A phenylalanine, set on a helix beside an exposed strand edge, marked the binding site on this target, a DUF3887 domain-containing protein from Weeksellaceae. Every structure and change in binding described here was computed, not measured.

Target sequence: MKQLLVFVFITMFGAFTFAQSQEALGRECIYHLFQKQDYKKVTSYFSEDFKKKLPEDKLAQTDQLLQALGEYKGIVEVNKDDKELYYYYVRFENQSMDVVIGFDKDNKISGLALKSEHKEFKSKK

Starting minibinder, 91 residues: QQQQLEEIKKLIRKELIKASPPDLSFGLGDDFDDDGEEELEAFAAFVDFVAEQVQENADNEEEILQIIREEIKLYKYFRRLRRLFRRLQRQ

In silico complex, binder last:
């Protein structure tokens, strides 16, 4: 009884900590898009409606643009605006860009943008 | 020759990204232009067009860069006009 309750408690906490946030899903999408250029994996994060707008073959058309940006270096910071959009400030070898990601109610990506102008947010440390 | 064409295209892409990296947006609502498909097509078409101009009209590196930079100025101007017209028609 006691060992079973402790096991259930640990299992429940472990399962709860594995739930991915929208921010974490966006980080994974960015990694597969810019580091791996695995467009099939990237579109697996998309809602079905967004896949129709940006299918794998159309997303792959970004390849030449991404190569011109240079090597992906990582995400510098992440902020969320009042419309629930996530702004990832991404560093590349030759410049930095804002990658903007929106999610639907099922935590699938419903919108995506690359922006050259960096949006400033108030830092709350 | 094909190898030379690809090097010219690489240079064009590098110069354009440096001077005015394209902004792309898909499905983010009214605050964004939702112009990602159009911008990708324009990017590819620009690179092809300018590569052709370079091959037809440039005999050295200085002339190549001059053509690229002049065409980039026009590209930026027309992109600003397209975005302005799109925003005005939403109002």
């Amino acid at each position: 009884m006691k060992q079973l309750l402790v096991f259930v408690f640990i299992t429940m906490f472990g399962a709860f900590t594995f739930a991915q946030s929208q921010e974490a899903l966006g980080r994974e999408c960015i990694y597969h898009l810019f580091q791996k250029q695995d467009y099939k994996k990237v579109t697996s994060y998309f809602s079905e409606d967004f896949k129709k707008k940006l299918p794998e073959d159309k997303l792959a058309q970004t390849d030449q643009l991404l190569q011109a940006l240079g090597e992906y270096k990582g995400i510098v910071e992440v902020n969320k605006d009042d419309k629930e959009l996530y702004y990832y400030y991404v560093r590349f070898e030759n410049q930095s860009m804002d990658v903007v990601i929106g999610f639907d109610k099922d935590n699938k990506i419903s919108g995506l943008a690359l922006k050259s102008e960096h949006k400033e947010f108030k830092s709350k440390k | 020759q094909q190898q030379q064409l690809e090097e010219i295209k690489k240079l064009i892409r590098k110069e354009l990204i440096k001077a005015s990296p394209p902004d792309l947006s898909f499905g983010l609502g009214d605050d964004f232009d939702d112009d990602g498909e159009e911008e990708l097509e324009a990017f590819a078409a620009f690179v092809d067009f300018v590569a052709e101009q370079v091959q037809e009209n440039a005999d050295n590196e200085e002339e190549i860069l001059q053509i690229i930079r002049e065409e980039i100025k026009l590209y930026k101007y027309f992109r600003r006009l397209r975005r302005l017209f799109r925003r005005l028609q939403r109002q």

The binder laid a short strand along that edge, its Leu24 and Phe26 making backbone hydrogen bonds with target Leu114 and Leu112. Its Phe26 also leaned on that phenylalanine, target Phe50, while its first two helices met the target helix spanning Lys58 to Leu69.

With p.Ser25Ala in place, predicted binding stayed level. Serine and alanine at this strand position both only grazed target Leu112 and Ala113, so the hydroxyl probably contributed little. The mutation was not kept.

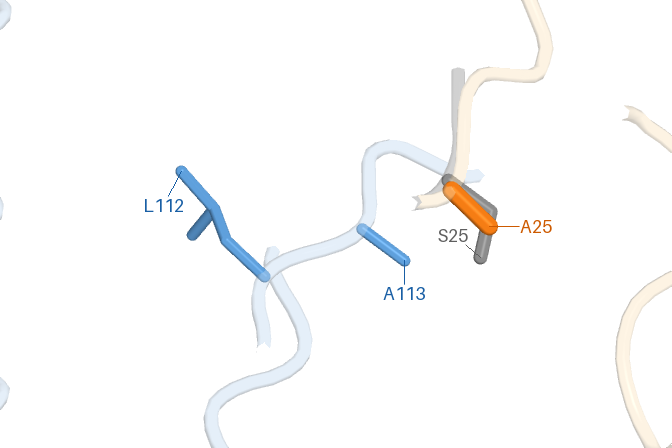
The p.Ser25Ala mutation, with the old side chain gray, the new one orange, and target Leu112 and Ala113 blue. Here and below, any dashes link polar atoms that lie close in one sampled model; the discussion ignores those that don't recur across predictions.

The sequence containing p.Leu40Asp was predicted to bind far more loosely and was dropped. Leu40, on the binder's second helix, had rested against target Gln61 and Thr62. The mutant could not be placed reliably, so its contacts were unknown, but burying a carboxylate there would plausibly be costly.

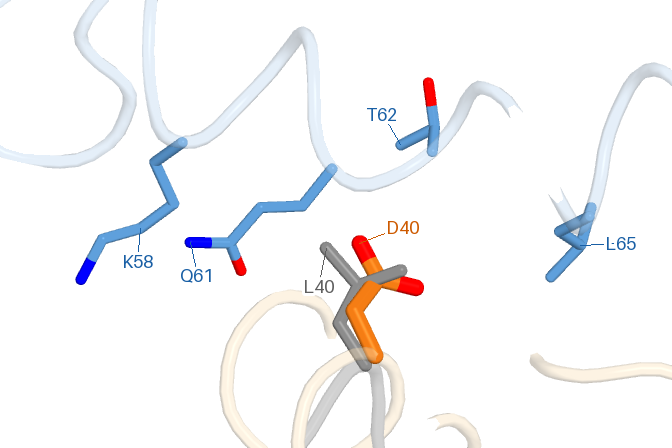
The p.Leu40Asp mutant laid onto the earlier pose, beside target Lys58, Gln61, Thr62 and Leu65.

Carrying p.Leu40Phe, the binder formed a weaker modelled interaction than the running best. The ring met target Gln61 and Thr62 just as leucine had, so the contacts did not explain the loss. Shape may have mattered alongside hydrophobicity, and leucine stayed.

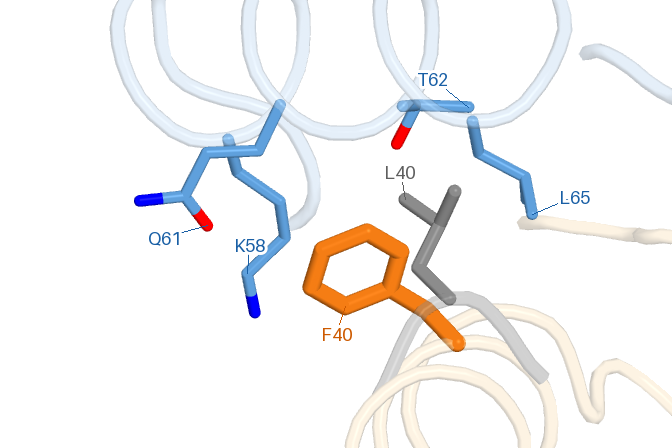
The p.Leu40Phe mutation with target Lys58, Gln61, Thr62 and Leu65.

It seemed that p.Gly27Tyr left predicted affinity about where it was. This strand glycine had skimmed target Phe50, Lys53, Ser110 and Gly111, whereas tyrosine settled against Phe50. The aromatic contact brought no evident benefit and was not retained.

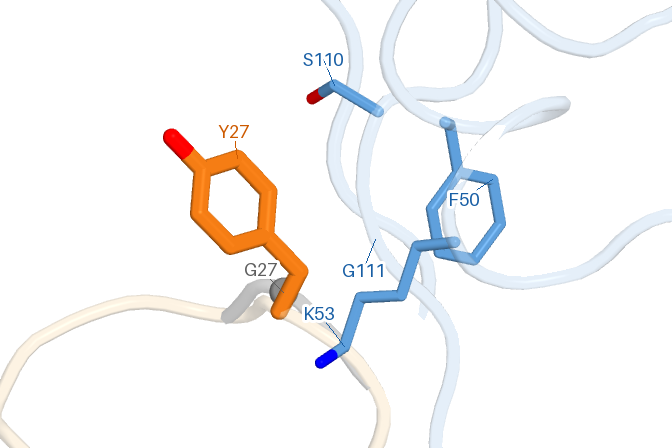
The p.Gly27Tyr mutation near target Phe50, Lys53, Ser110 and Gly111.

Following p.Leu24Tyr, the complex was computed to be about equally stable. Tyrosine preserved the backbone bond to target Leu114 and reached target Leu65. Nearby, binder Asp23 lost its hydrogen bonds to target Ser116 while binder Pro22 gained a backbone bond there, perhaps an even trade. Leucine stayed.

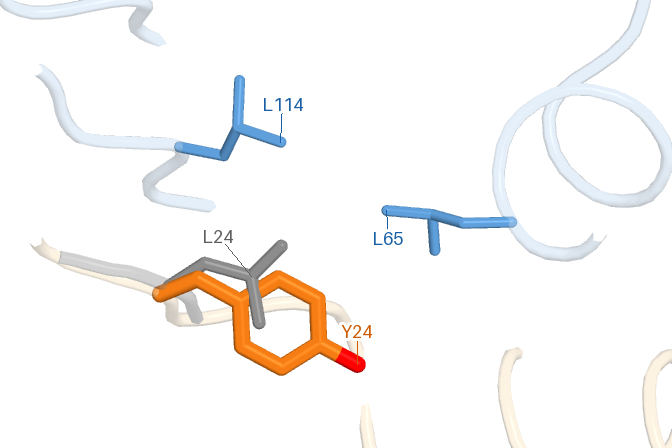
The p.Leu24Tyr mutation with target Leu65 and Leu114.

Relative to the running best, p.Asp23Leu made an equivalent binder in the prediction. This loop position exchanged hydrogen bonds with target Ser116 for packing against target Lys115, whose long aliphatic stem can accommodate a nonpolar neighbour. The starting design remained the running best.

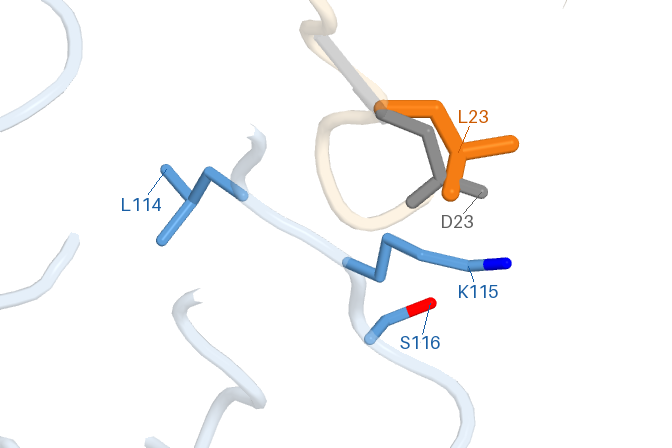
The p.Asp23Leu mutation beside target Leu114, Lys115 and Ser116.

With p.Ile17Val in place, predicted binding rose. On the binder's first helix, isoleucine had contacted target Ala68. Valine touched both Ala68 and Leu69, and binder Pro22 reached Leu69 too. The shorter side chain may have let these nonpolar surfaces sit closer. This mutant became the running best.

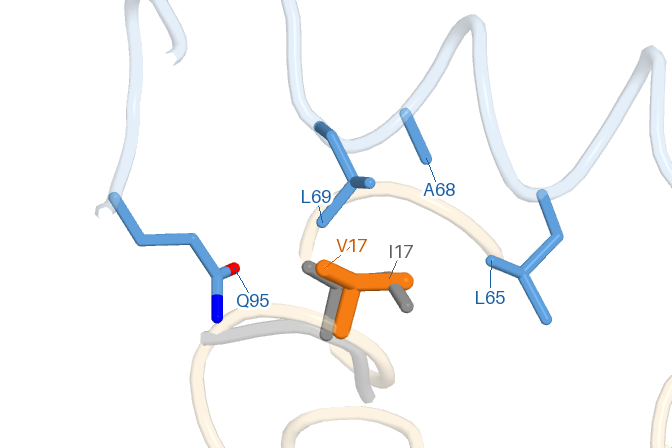
The p.Ile17Val mutation among target Leu65, Ala68, Leu69 and Gln95.

The sequence containing p.Arg13His/p.Pro22Ala/p.Phe26Tyr was expected to bind much more loosely and was discarded. Histidine lost arginine's hydrogen bond to target Gln64, and alanine gave up the loop proline's packing against target Leu65, Leu69, Met97 and Leu114. Tyrosine kept phenylalanine's contacts with target Phe50, Leu54 and Leu112 but brought a hydroxyl to a greasy patch. Any of these changes could have contributed.

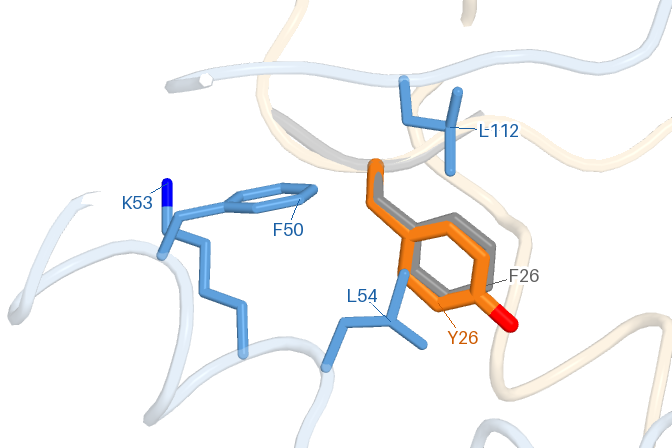
The p.Phe26Tyr mutation with target Phe50, Lys53, Leu54 and Leu112.

Carrying p.Ala44Ser, the binder formed a predicted interaction that roughly matched the running best. Neither residue at this second-helix position held a steady target contact, which probably left the hydroxyl little to do. The mutant was set aside.

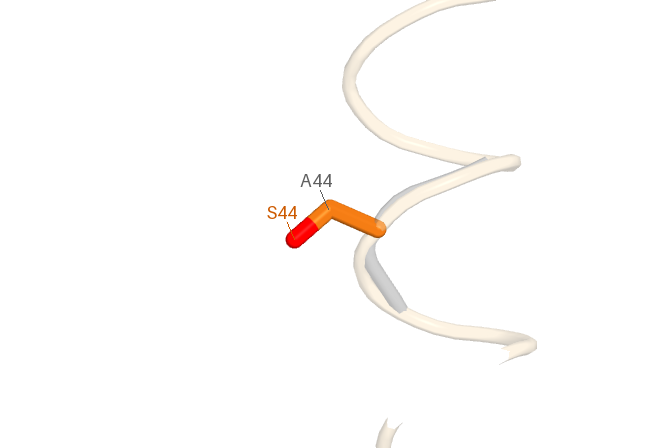
The p.Ala44Ser mutation, with no target residue close enough to draw.

Apparently p.Val17Ile/p.Pro22Gly/p.Leu28Ala left computed affinity about unchanged. Isoleucine contacted target Leu65 as well as Ala68 and Leu69. Glycine shed proline's packing, and alanine lost the loop leucine's hold on target Val100 and Gly111 through Ala113. New contacts, including binder Pro21 with target Met97 and binder Asp31 with target Leu85, may have compensated. None of these mutations was kept.

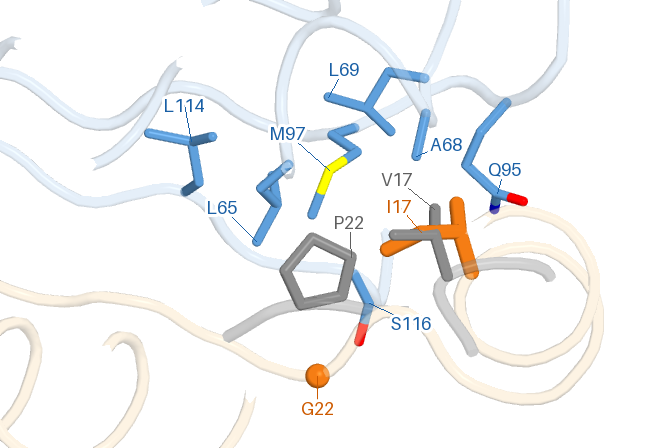
The p.Val17Ile/p.Pro22Gly mutations near target Leu65, Ala68, Leu69, Met97 and Leu114.

Following p.Arg13Gly, the modelled complex was more stable. Arginine had packed against and hydrogen-bonded to target Gln64, whereas glycine merely brushed target Ala68. Further along the first helix, however, binder Lys14 and Lys18 now met target Asn94, and binder Val17 made a backbone hydrogen bond to target Gln95. Removing bulk perhaps let the helix settle toward those residues, although binder Pro22 lost target Leu69 and Met97. The mutation joined Val17 in the running best.

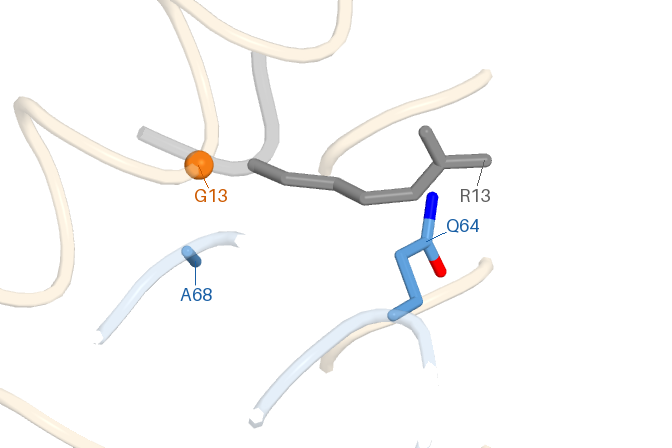
The p.Arg13Gly mutation beside target Gln64 and Ala68.

Against the running best, p.Lys18Arg gave a binder predicted to be equivalent. Both long, cationic side chains lay against target Asn94. Arginine added a hydrogen bond there but lacked lysine's backbone bond to target Gln95, apparently a neutral exchange. Lysine stayed.

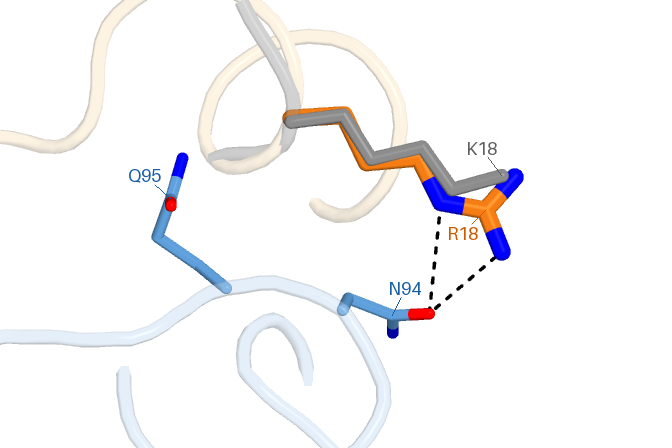
The p.Lys18Arg mutation with target Asn94 and Gln95.

With p.Phe43Leu in place, predicted binding fell sharply. The ring on the binder's second helix had covered target Gln64 and Leu65, but leucine reached only Leu65. The first helix also lost contacts with target Asn94 and Gln95, suggesting that the broad ring helped position the whole binder. Phenylalanine was retained.

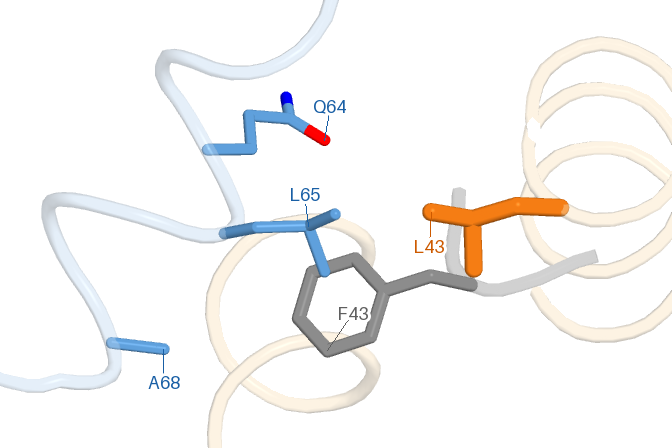
The p.Phe43Leu mutation against target Gln64, Leu65 and Ala68.

The sequence containing p.Asp30Pro/p.Asp31Glu/p.Ala44Ser was predicted to bind more tightly and became the running best. Binder position 30 had no steady target contact before or after, and position 44 only grazed target Gln64. Glutamate replaced aspartate's salt bridge to target Lys83 with packing against target Leu85. Meanwhile, binder Leu28 moved from target Val100 and Gly111 to Asp49, Phe50 and Lys53. Proline may have reshaped the loop, and the serine had been neutral alone in an earlier background, but no single mutation could be credited.

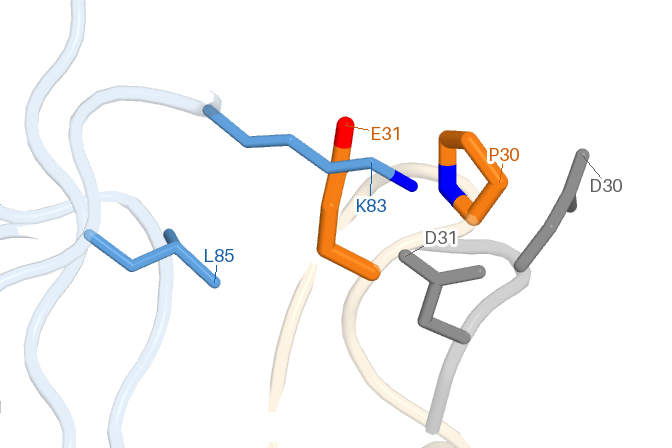
The p.Asp30Pro/p.Asp31Glu mutations near target Lys83 and Leu85.

Carrying p.Pro22Arg/p.Phe32Tyr/p.Leu40Met, the binder formed a far weaker computed interaction than the running best. Arginine kept proline's contact with target Leu65. Binder Phe32 had reached from its loop across target Leu85, Gly102, Gly111, Leu112 and Ala113, whereas tyrosine kept only Leu85 and hydrogen-bonded to target Tyr87. Methionine held target Thr62 but lost Gln61 and Leu65. Thinner packing was a likely cause, though the effects could not be separated, and the mutant was dropped.

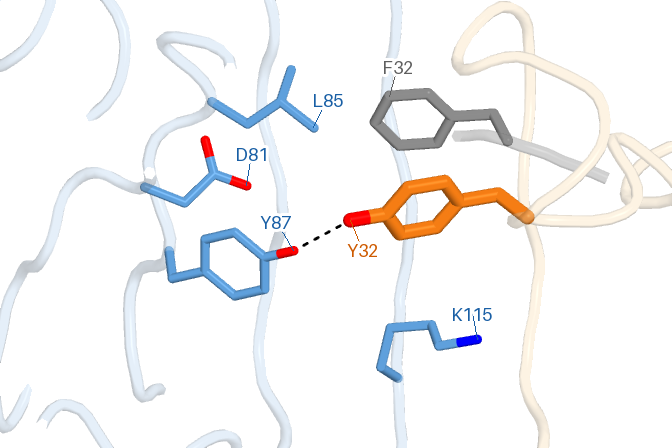
The p.Phe32Tyr mutation, with the old binder laid onto the new pose, near target Asp81, Leu85, Tyr87 and Lys115.

It appeared that p.Leu24Val left expected affinity much as it was. Valine lost contact with target Leu65 but maintained the backbone bond to target Leu114. As with tyrosine earlier, strand pairing seemed to count for more than the side chain. The running best was unchanged.

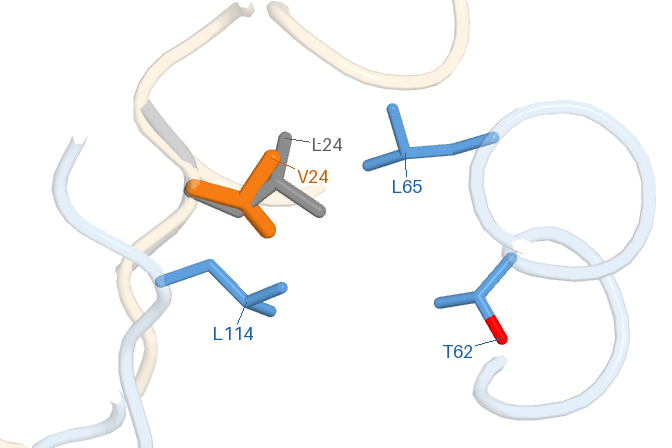
The p.Leu24Val mutation with target Thr62, Leu65 and Leu114.

Following p.Asp23Tyr/p.Gly27Tyr/p.Phe32Gln, the complex was predicted to be far less stable. Binder Tyr23 still touched target Lys115 but lost the hydrogen bonds to Ser116, while binder Tyr27 lay against target Phe50 and Lys53. Glutamine abandoned phenylalanine's patch on the target sheet for a hydrogen bond to target Lys115. Since positions 23 and 27 had tolerated single changes, losing the ring was the likeliest cause, though it was never tested alone. This mutant was not kept.

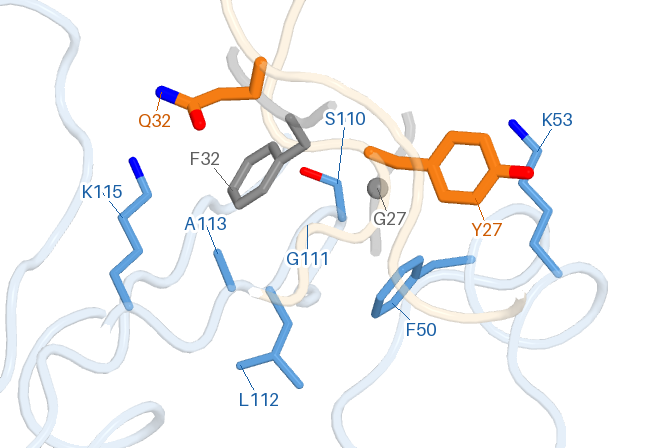
The p.Gly27Tyr/p.Phe32Gln mutations near target Phe50, Lys53, Ser110 through Ala113, and Lys115.

The best design overall carried p.Arg13Gly/p.Ile17Val/p.Asp30Pro/p.Asp31Glu/p.Ala44Ser. It was predicted to bind far better than the start, with a confidently modelled interface.

Final sequence: QQQQLEEIKKLIGKELVKASPPDLSFGLGPEFDDDGEEELEAFSAFVDFVAEQVQENADNEEEILQIIREEIKLYKYFRRLRRLFRRLQRQ

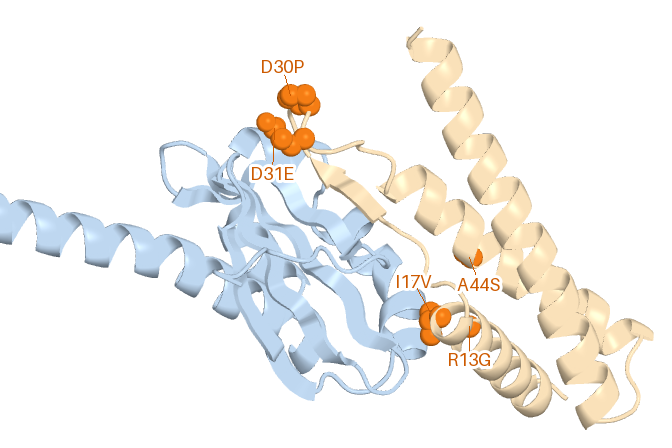
The final complex, with the target pale blue, the binder pale orange, and side chains that differ from the start as orange spheres.

For anyone designing against this target, the predictions favored a binder strand paired through the backbone at positions 24, 26 and 28 with target Leu114, Leu112 and Ser110, surrounded by well-fitted nonpolar side chains. The clearest preferences were binder Leu40 and Phe43, against the target helix from Gln61 to Leu65. Binder Phe26 on target Phe50 and Leu54, and binder Phe32 on the target sheet, also looked important, though they were only changed in combinations.

On the first helix, the predictions preferred the smaller Gly13 and Val17, with the helix reaching target Ala68, Leu69, Asn94 and Gln95. Binder Pro30, Glu31 and Ser44 were favored as a set, while single changes at binder positions 18, 23, 24, 25 and 27 made little difference. The predictions argued against aspartate or phenylalanine at binder position 40, against shrinking Phe43 to leucine and, less certainly, against more polar replacements for Phe26 and Phe32.